The target was an HTH marR-type domain-containing protein from Thermoactinomyces.

Target sequence: MTFDHENIITNIQMKQYAITRRIGQHITTALSEIGLTRAQFHILNYIGSSDRCRATDIANMMEVKPSAVTLMIDRLEAHQWVRRSQDAFDRRVVVIELTEEGKNILSKAKKISEEVVKHYLSNLSQDDLIRLLEIYEKLERIVNDEKRAE

Starting minibinder: SFKKKIKEFLKEQLKDLKKFIKKIEKKFGDDGGDLIKRLKKLIKMFKKLIKNIPSVTNSQVSTAITFFDKFFEILLFFS

Predicted complex (target, then binder):
Amino acid sequence: MTFDHENIITNIQMKQYAITRRIGQHITTALSEIGLTRAQFHILNYIGSSDRCRATDIANMMEVKPSAVTLMIDRLEAHQWVRRSQDAFDRRVVVIELTEEGKNILSKAKKISEEVVKHYLSNLSQDDLIRLLEIYEKLERIVNDEKRAE
Amino acid sequence: SFKKKIKEFLKEQLKDLKKFIKKIEKKFGDDGGDLIKRLKKLIKMFKKLIKNIPSVTNSQVSTAITFFDKFFEILLFFS
């Protein structure tokens, strides 16, 4: 193969993107079996990782109008996965929280997502997995060293 | 050739972007406006690169991927 260094890097970028999309499509199909869309999974995950999640925060993340977010939150609330309340400091602001049922479905979705990833990785040989881990450890060290030198 | 690989990659992404825009328009209509506008800009970028494939540089491809990655999590919401 006669690829130069730049062509190899570009090809890695294209492969990484395509693989991530294909694995994501599998996760979408697997989540549908528990009645969860990919969009609902990501919104629930965002809410669960946020300290004081507002509807406007979700709209900004998704780059859609607040009315579209309201519709999506209505559906999550109908499933009893989230609840709305007025912010204690600004009554015009809607605060969104996971319910216990929301936390449970999110945990289940995370496990499904992890199992799909493990399924694909399990097709690699032990030697290939070790080599892949070594490459990622090297990349992680490079990134961390650059951060410390700042 | 590597240019052929770039062309095939860009064509596949363009096909997927068109599908996503149709899904967003069907589900949200005008309320998906900003997202639809940004995705149409991305489609224009991919079309331009595909049209000019003989002169496309690795830097232009990397820029298109980086711009697309900015919206990657959003596109996953609708896939």

Every structure and every effect on binding described here came from computation, and none was measured in an experiment.

Trial 1 made D16A, F20N, D69E and F78L in the binder, and predicted affinity was essentially unchanged. The first two gave up a salt bridge and packing with target R21, L78 lost the phenylalanine's contact with target M62, and E69 settled against target Y17. Either that gain offset the losses or these contacts counted for little. The starting design remained the running best.

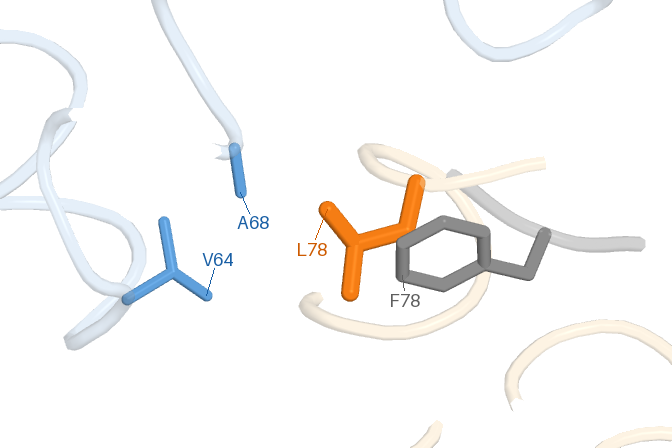
F78L near target V64 and A68, with the old binder laid onto the new pose and, as in all close-ups, the old side chain gray, the new one orange and target residues blue. In every panel, a dashed line is a polar contact in that particular model; the text goes by what most predictions agree on, which may be fewer bonds.

With F2S, F9H, F72L and I74M in trial 2, predicted affinity fell sharply. Binder F2 had lain across target N7, T10, N11 and M14, while F9 and F72 both touched target Y17 and I74 met target E63. The variant could not be placed reliably, but replacing three interface phenylalanines at once probably removed too much nonpolar surface.

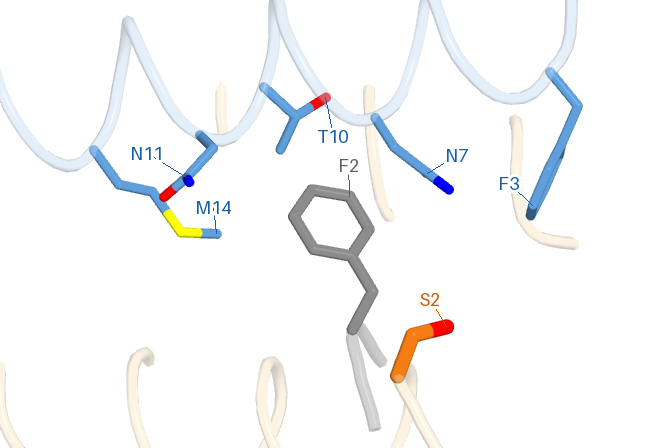
F2S with target F3, N7, T10, N11 and M14.

Trial 3 paired F2I with I6F and came out behind in the prediction. Both original residues, on the binder's first helix, had touched target M14. The pose was again uncertain, but since the swap preserved composition, the placement of the ring seemed to matter beyond overall hydrophobicity.

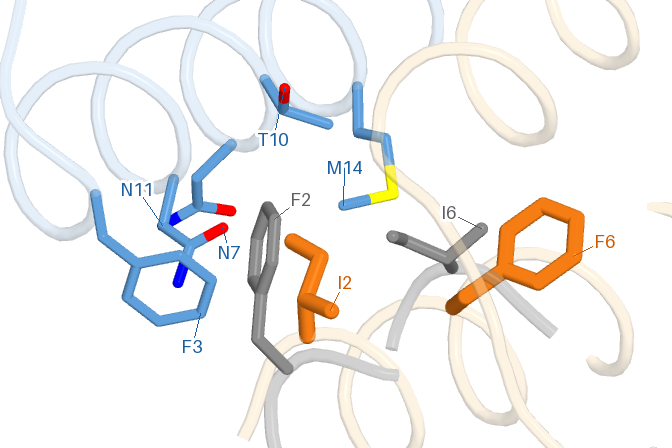
F2I and I6F with target F3, N7, T10, N11 and M14.

F9N and F77L, in trial 4, were computed to be strongly unfavorable. Binder F9 had covered target M14 and Y17, and F77, at the end of the third helix, had nestled among target A39, H42, M61 and M62. Two separate patches thus lost a ring, and without a dependable pose the damage could not be apportioned.

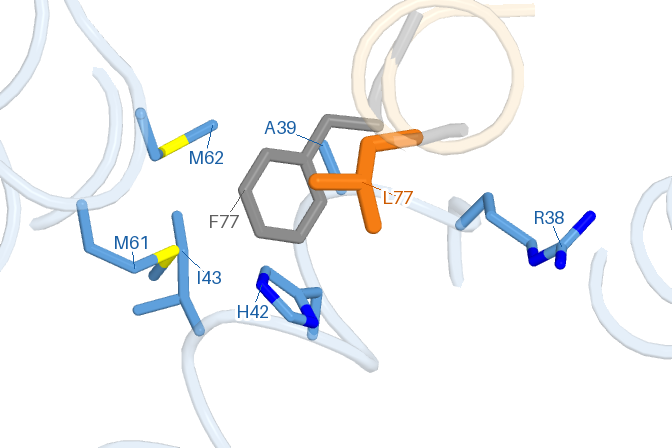
F77L with target R38, A39, H42, I43, M61 and M62.

Trial 5 introduced F9G and L35R, and predicted affinity decreased steeply. Binder L35, in the second helix, had rested against target V64 and made a backbone hydrogen bond with target E63. No trustworthy pose emerged. Glycine would strip away the packing at position 9 and could weaken the helix, while arginine would put charge where a nonpolar contact had been.

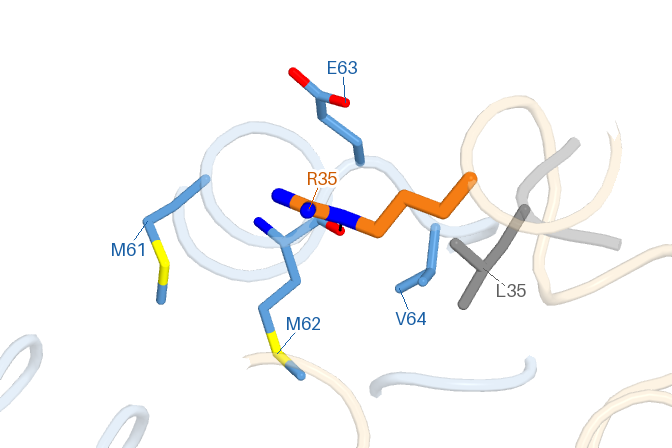
L35R with target M61, M62, E63 and V64.

In trial 6, K5I, D69W and L76Q raised predicted affinity and became the running best. Binder D69 had only grazed target Y17, whereas the tryptophan spread over target Q16, Y17 and T20. That broad cover of a helix face was the likeliest source of the gain, because I5 stayed peripheral and Q76 simply kept the leucine's contact with target R38.

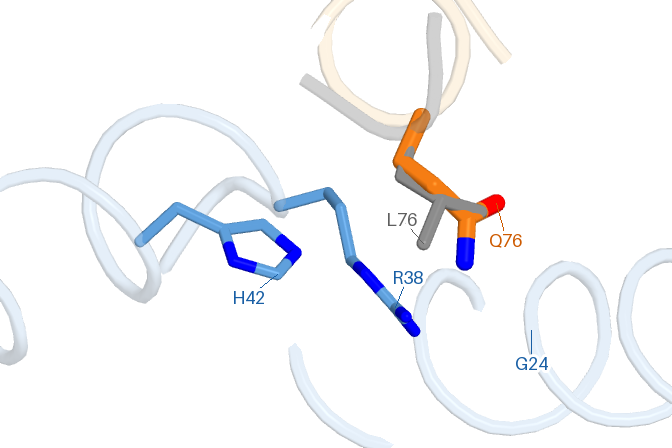
L76Q with target G24, R38 and H42.

Trial 7 added F68L and S79D, ranked higher, and was carried forward. Leucine preserved the contact with target Y17, so a ring seemed unnecessary at position 68. At the binder's C terminus, serine had hardly reached target T28, but aspartate leaned against it and formed a salt bridge with target R21. Binder F77 also regained a backbone hydrogen bond to target A39, lost in the previous trial.

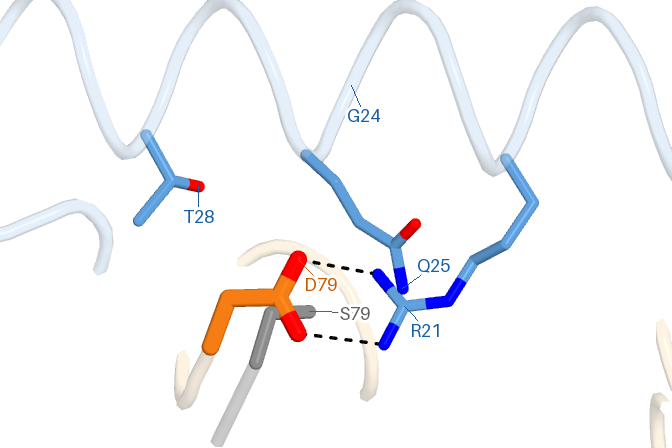
S79D with target R21, G24, Q25 and T28.

D16N, F28V, F72Y and D79Q left the prediction about level in trial 8, and the running best stood. Binder positions 16 and 79 lost their salt bridges to target R21, and V28 kept target A68 but no longer reached M72. Meanwhile binder Y72, Q76 and Q79 hydrogen-bonded to target R38, which may have compensated.

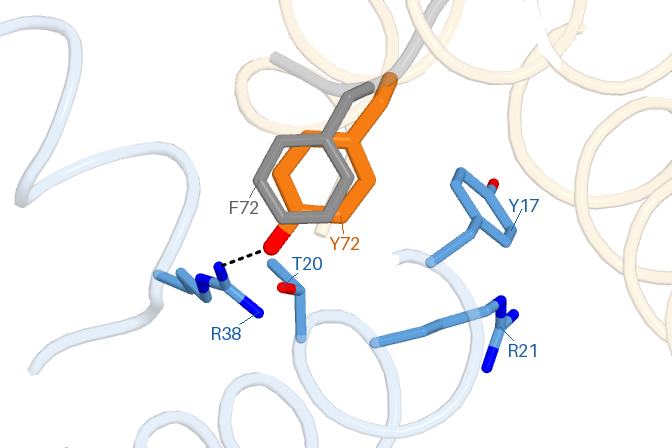
F72Y with target Y17, T20, R21 and R38.

Trial 9, with S62M, L68W and F77Y, ranked far lower. Methionine replaced the serine's hydrogen bond to target Q13 with nonpolar contact, and W68 added a hydrogen bond to target Y17. Y77 reached target I43 but lost the backbone bond to A39. The contacts did not readily explain so large a fall, though three bulkier side chains may have crowded the interface.

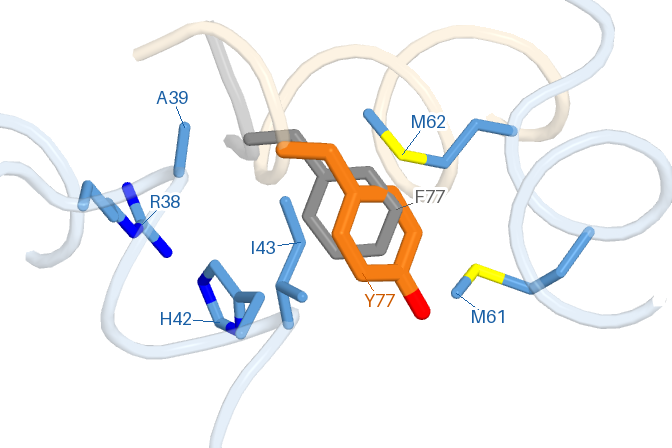
F77Y with target R38, A39, H42, I43, M61 and M62.

Trial 10 brought E12D, F28Y and F77I, with no appreciable change in predicted affinity, and was not kept. The shorter D12 lost a salt bridge to target R22, and Y28 preserved the packing against target A68 and M72. I77 let go of target M61 and M62 but held A39 and H42, showing that a branched aliphatic residue could serve here, at least in this combination.

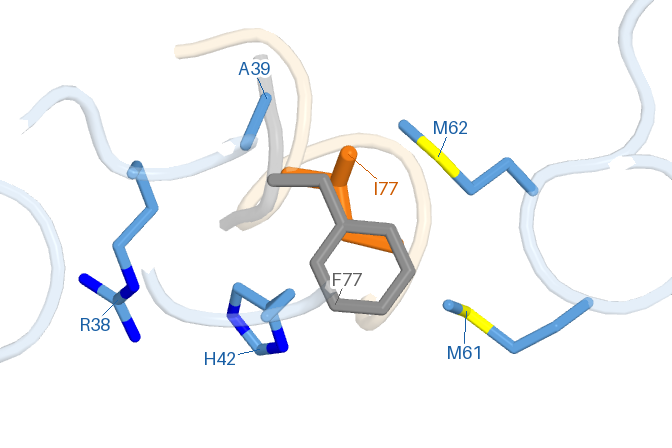
F77I with target R38, A39, H42, M61 and M62.

Predicted affinity fell with F28H, R38H, L75K and F77Y in trial 11. H28 lost target M72, and binder H38 made only a hydrogen bond to target E63 where arginine had made a salt bridge. K75 brought positive charge near target R21, which may explain why binder D79 lost its bridge to that residue. Y77 again lacked the backbone bond to target A39.

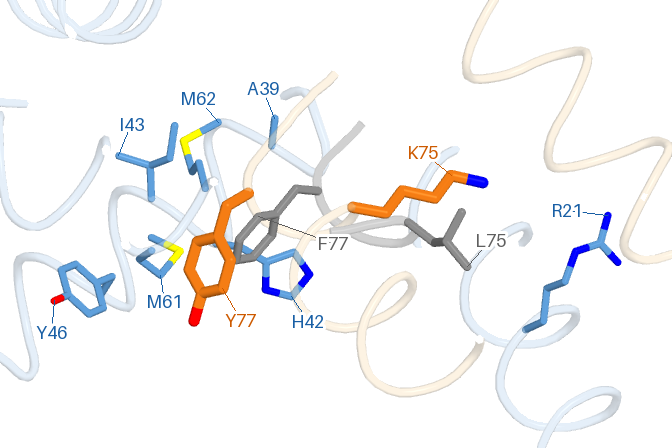
F77Y and L75K with target R21, A39, H42, I43, Y46, M61 and M62.

Trial 12 combined D16N with L75E, came out ahead in the prediction, and became the running best. N16 gave up a salt bridge to target R21 and a hydrogen bond to target Q25, while E75 formed a bridge to R21 where leucine had made only glancing contact. The arginine may have been better served from the third helix. Binder I74 and F77 also gained contacts with target M62 and I43, respectively.

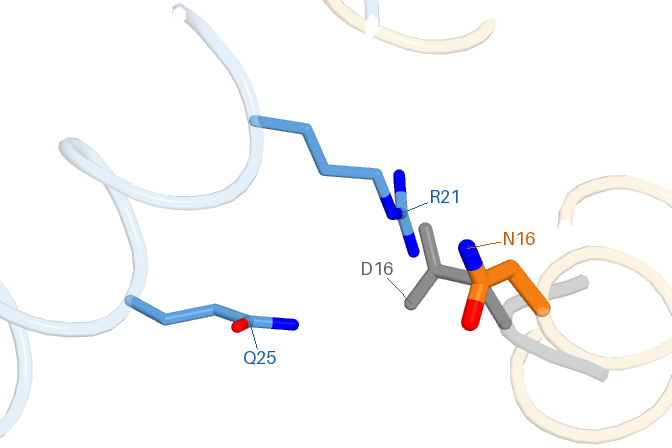
D16N with target R21 and Q25.

F28V, W69F, E75D and F77A made trial 13 strongly unfavorable in the prediction. D75 retained the salt bridge to target R21, so lost packing was the more plausible cause. V28 fell short of target M72, F69 no longer covered target T20, and A77 left target H42, I43, M61 and M62 behind. Recovering the backbone bond to target A39 did not make up the difference.

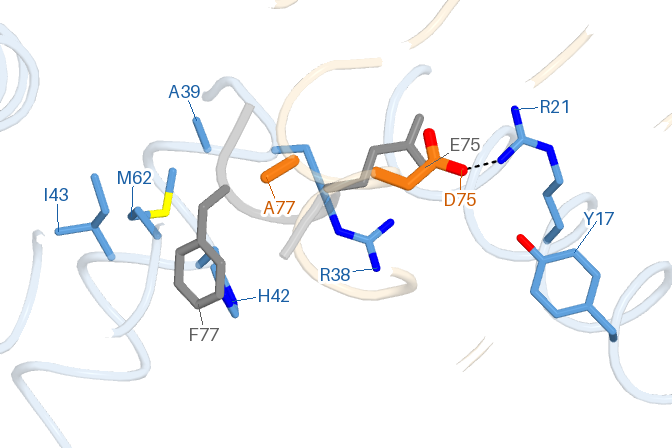
F77A and E75D with target Y17, R21, R38, A39, H42, I43 and M62.

In trial 14, L35A, I65A and E75Q lowered predicted affinity greatly. A35 traded packing against target E63 for a backbone hydrogen bond, A65 could not reach target Q13 and M14 as isoleucine had, and neutral Q75 lost the salt bridge to target R21. Any of these losses could have contributed.

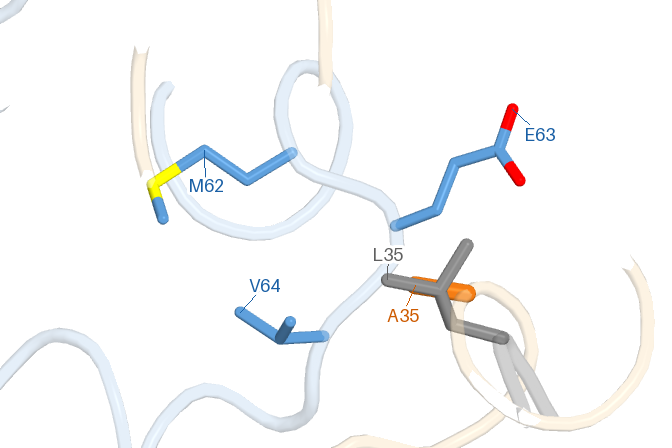
L35A with target M62, E63 and V64.

Trial 15 carried F2L, F9E, F28V and F78M, and finished far behind in the prediction. L2, V28 and M78 lost target N7, M72 and V64, respectively. E9 still touched target M14 and Y17 and even hydrogen-bonded to the tyrosine, but a carboxylate against this largely nonpolar patch was probably costly to desolvate. Every replacement of F9 had now accompanied a large predicted loss.

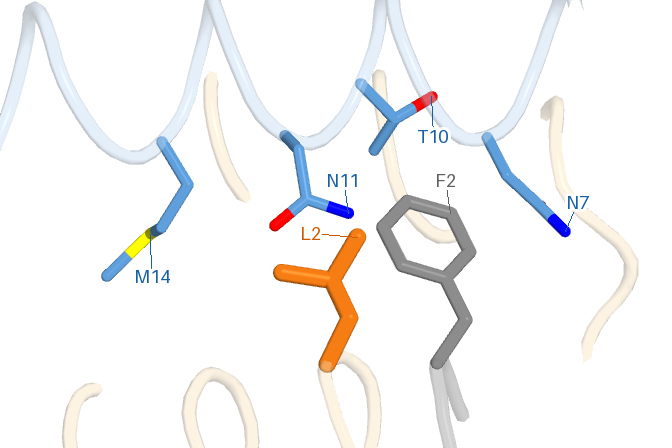
F2L with target N7, T10, N11 and M14.

I65L, L68I, Q76M and F77N produced a large drop in predicted affinity in trial 16. L65 and I68 kept their predecessors' partners, and M76 shifted from target H42 to R38. The clearest loss was at N77, which retained only target M62 from the phenylalanine's pocket. A small polar amide presumably suited that mostly hydrophobic site poorly.

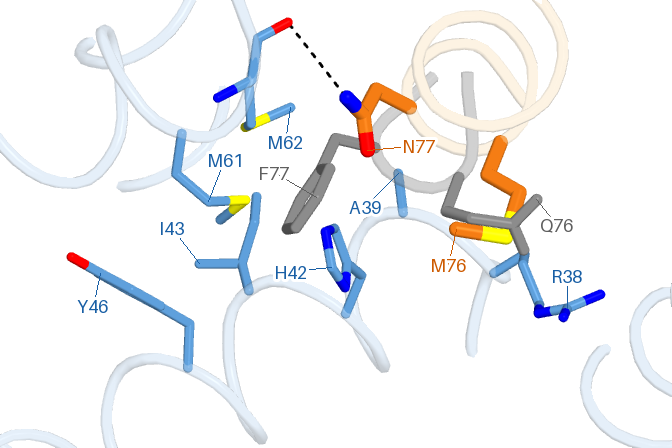
F77N and Q76M with target R38, A39, H42, I43, Y46, M61 and M62.

Trial 17 made F2V, V61T, S62T and F72H, and ranked lower. Both threonines preserved the existing contacts, including the hydrogen bond from position 62 to target Q13. V2, however, withdrew from target T10, N11 and M14 toward F3, and H72 kept target Y17 but lost T20 and R21. Reduced coverage at those two positions seemed the likelier explanation.

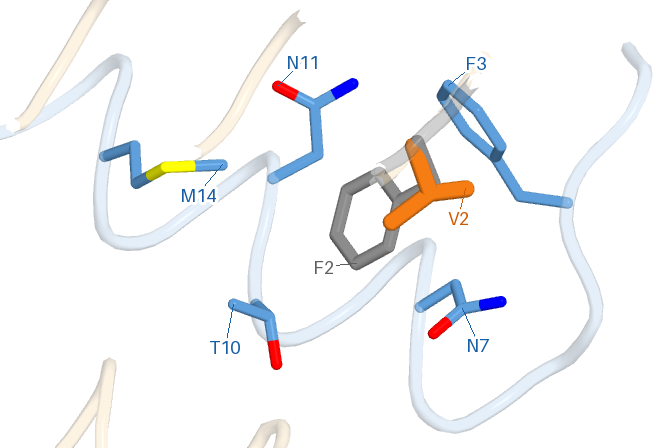
F2V with target F3, N7, T10, N11 and M14.

Predicted affinity decreased in trial 18, with F28P, I74T and D79E. P28 lost target A68 and M72 and may have distorted the first helix, while T74 lost target M62 and E63. In the running best, D79 had moved to hydrogen-bond with target T37 and the backbone of A39. The longer glutamate made neither bond and lay against target R38 instead.

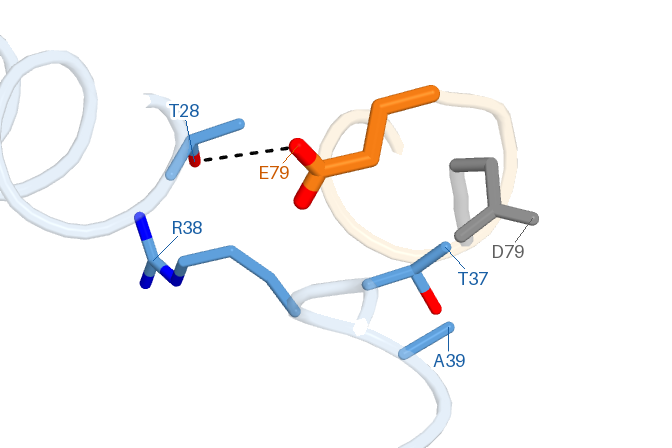
D79E with target T28, T37, R38 and A39.

Trial 19 introduced K27Q, D34K, F46L and F72Y, and predicted affinity rose, making this the running best. Q27 and L46 had no stable contact with the target, and K34 only brushed target E63, though its charge suited that neighbor better than aspartate's. Y72 stayed against target Y17 and R21, and new hydrogen bonds linked binder N58 to target T10 and the backbone of binder L68 to target Y17. These modest changes did not clearly account for the gain.

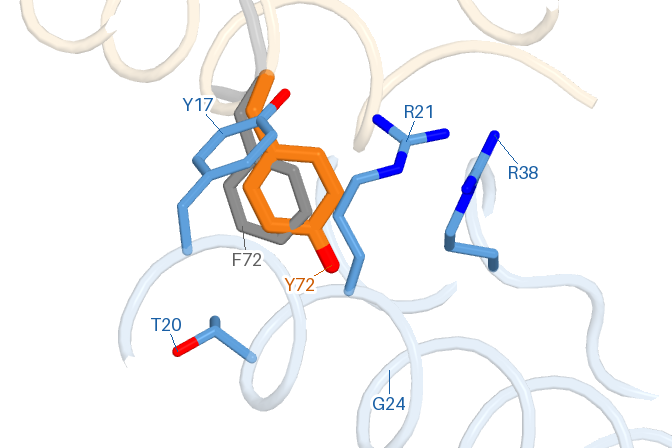
F72Y with target Y17, T20, R21, G24 and R38.

That design was the best overall and ranked far above the start, with a confidently predicted interface. It carried the substitutions from trials 6, 7, 12 and 19.

Final sequence: SFKKIIKEFLKEQLKNLKKFIKKIEKQFGDDGGKLIKRLKKLIKMLKKLIKNIPSVTNSQVSTAITFLWKFYEIEQFFD

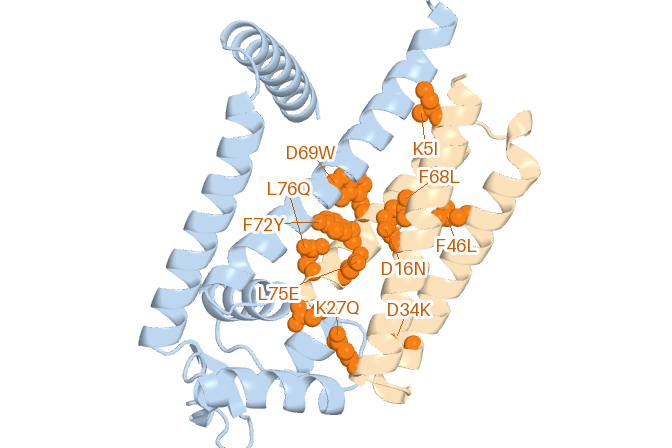
The whole final complex, with the target pale blue, the binder pale orange and side chains that differ from the start as orange spheres.

Since substitutions always came in groups, the lessons for single positions remained inferences. The predictions favored broad nonpolar cover of the target helix running from N7 to R21, supplied by binder F2, I6, F9, V61, I65, L68 and W69, with phenylalanine or tyrosine at 72. They also favored a substantial hydrophobe at 77, beside target H42, I43, M61 and M62, where phenylalanine was retained and isoleucine tolerated. An aromatic residue at 28 spanned target A68 and M72, although valine passed in one combination, and L35 and I74 supported the target loop around E63.

Among polar contacts, the favored design offered target R21 a glutamate at 75, paired binder R38 with target E63, and placed a short aspartate at 79 beside target T37 and A39. Binder N58 and S62 hydrogen-bonded along the long target helix, and binder D31 held target K65 and S67. The predictions argued against replacing F2 or F9, trimming L35 or I65 to alanine, putting a small or polar residue at 77, and bringing positive charge close to target R21.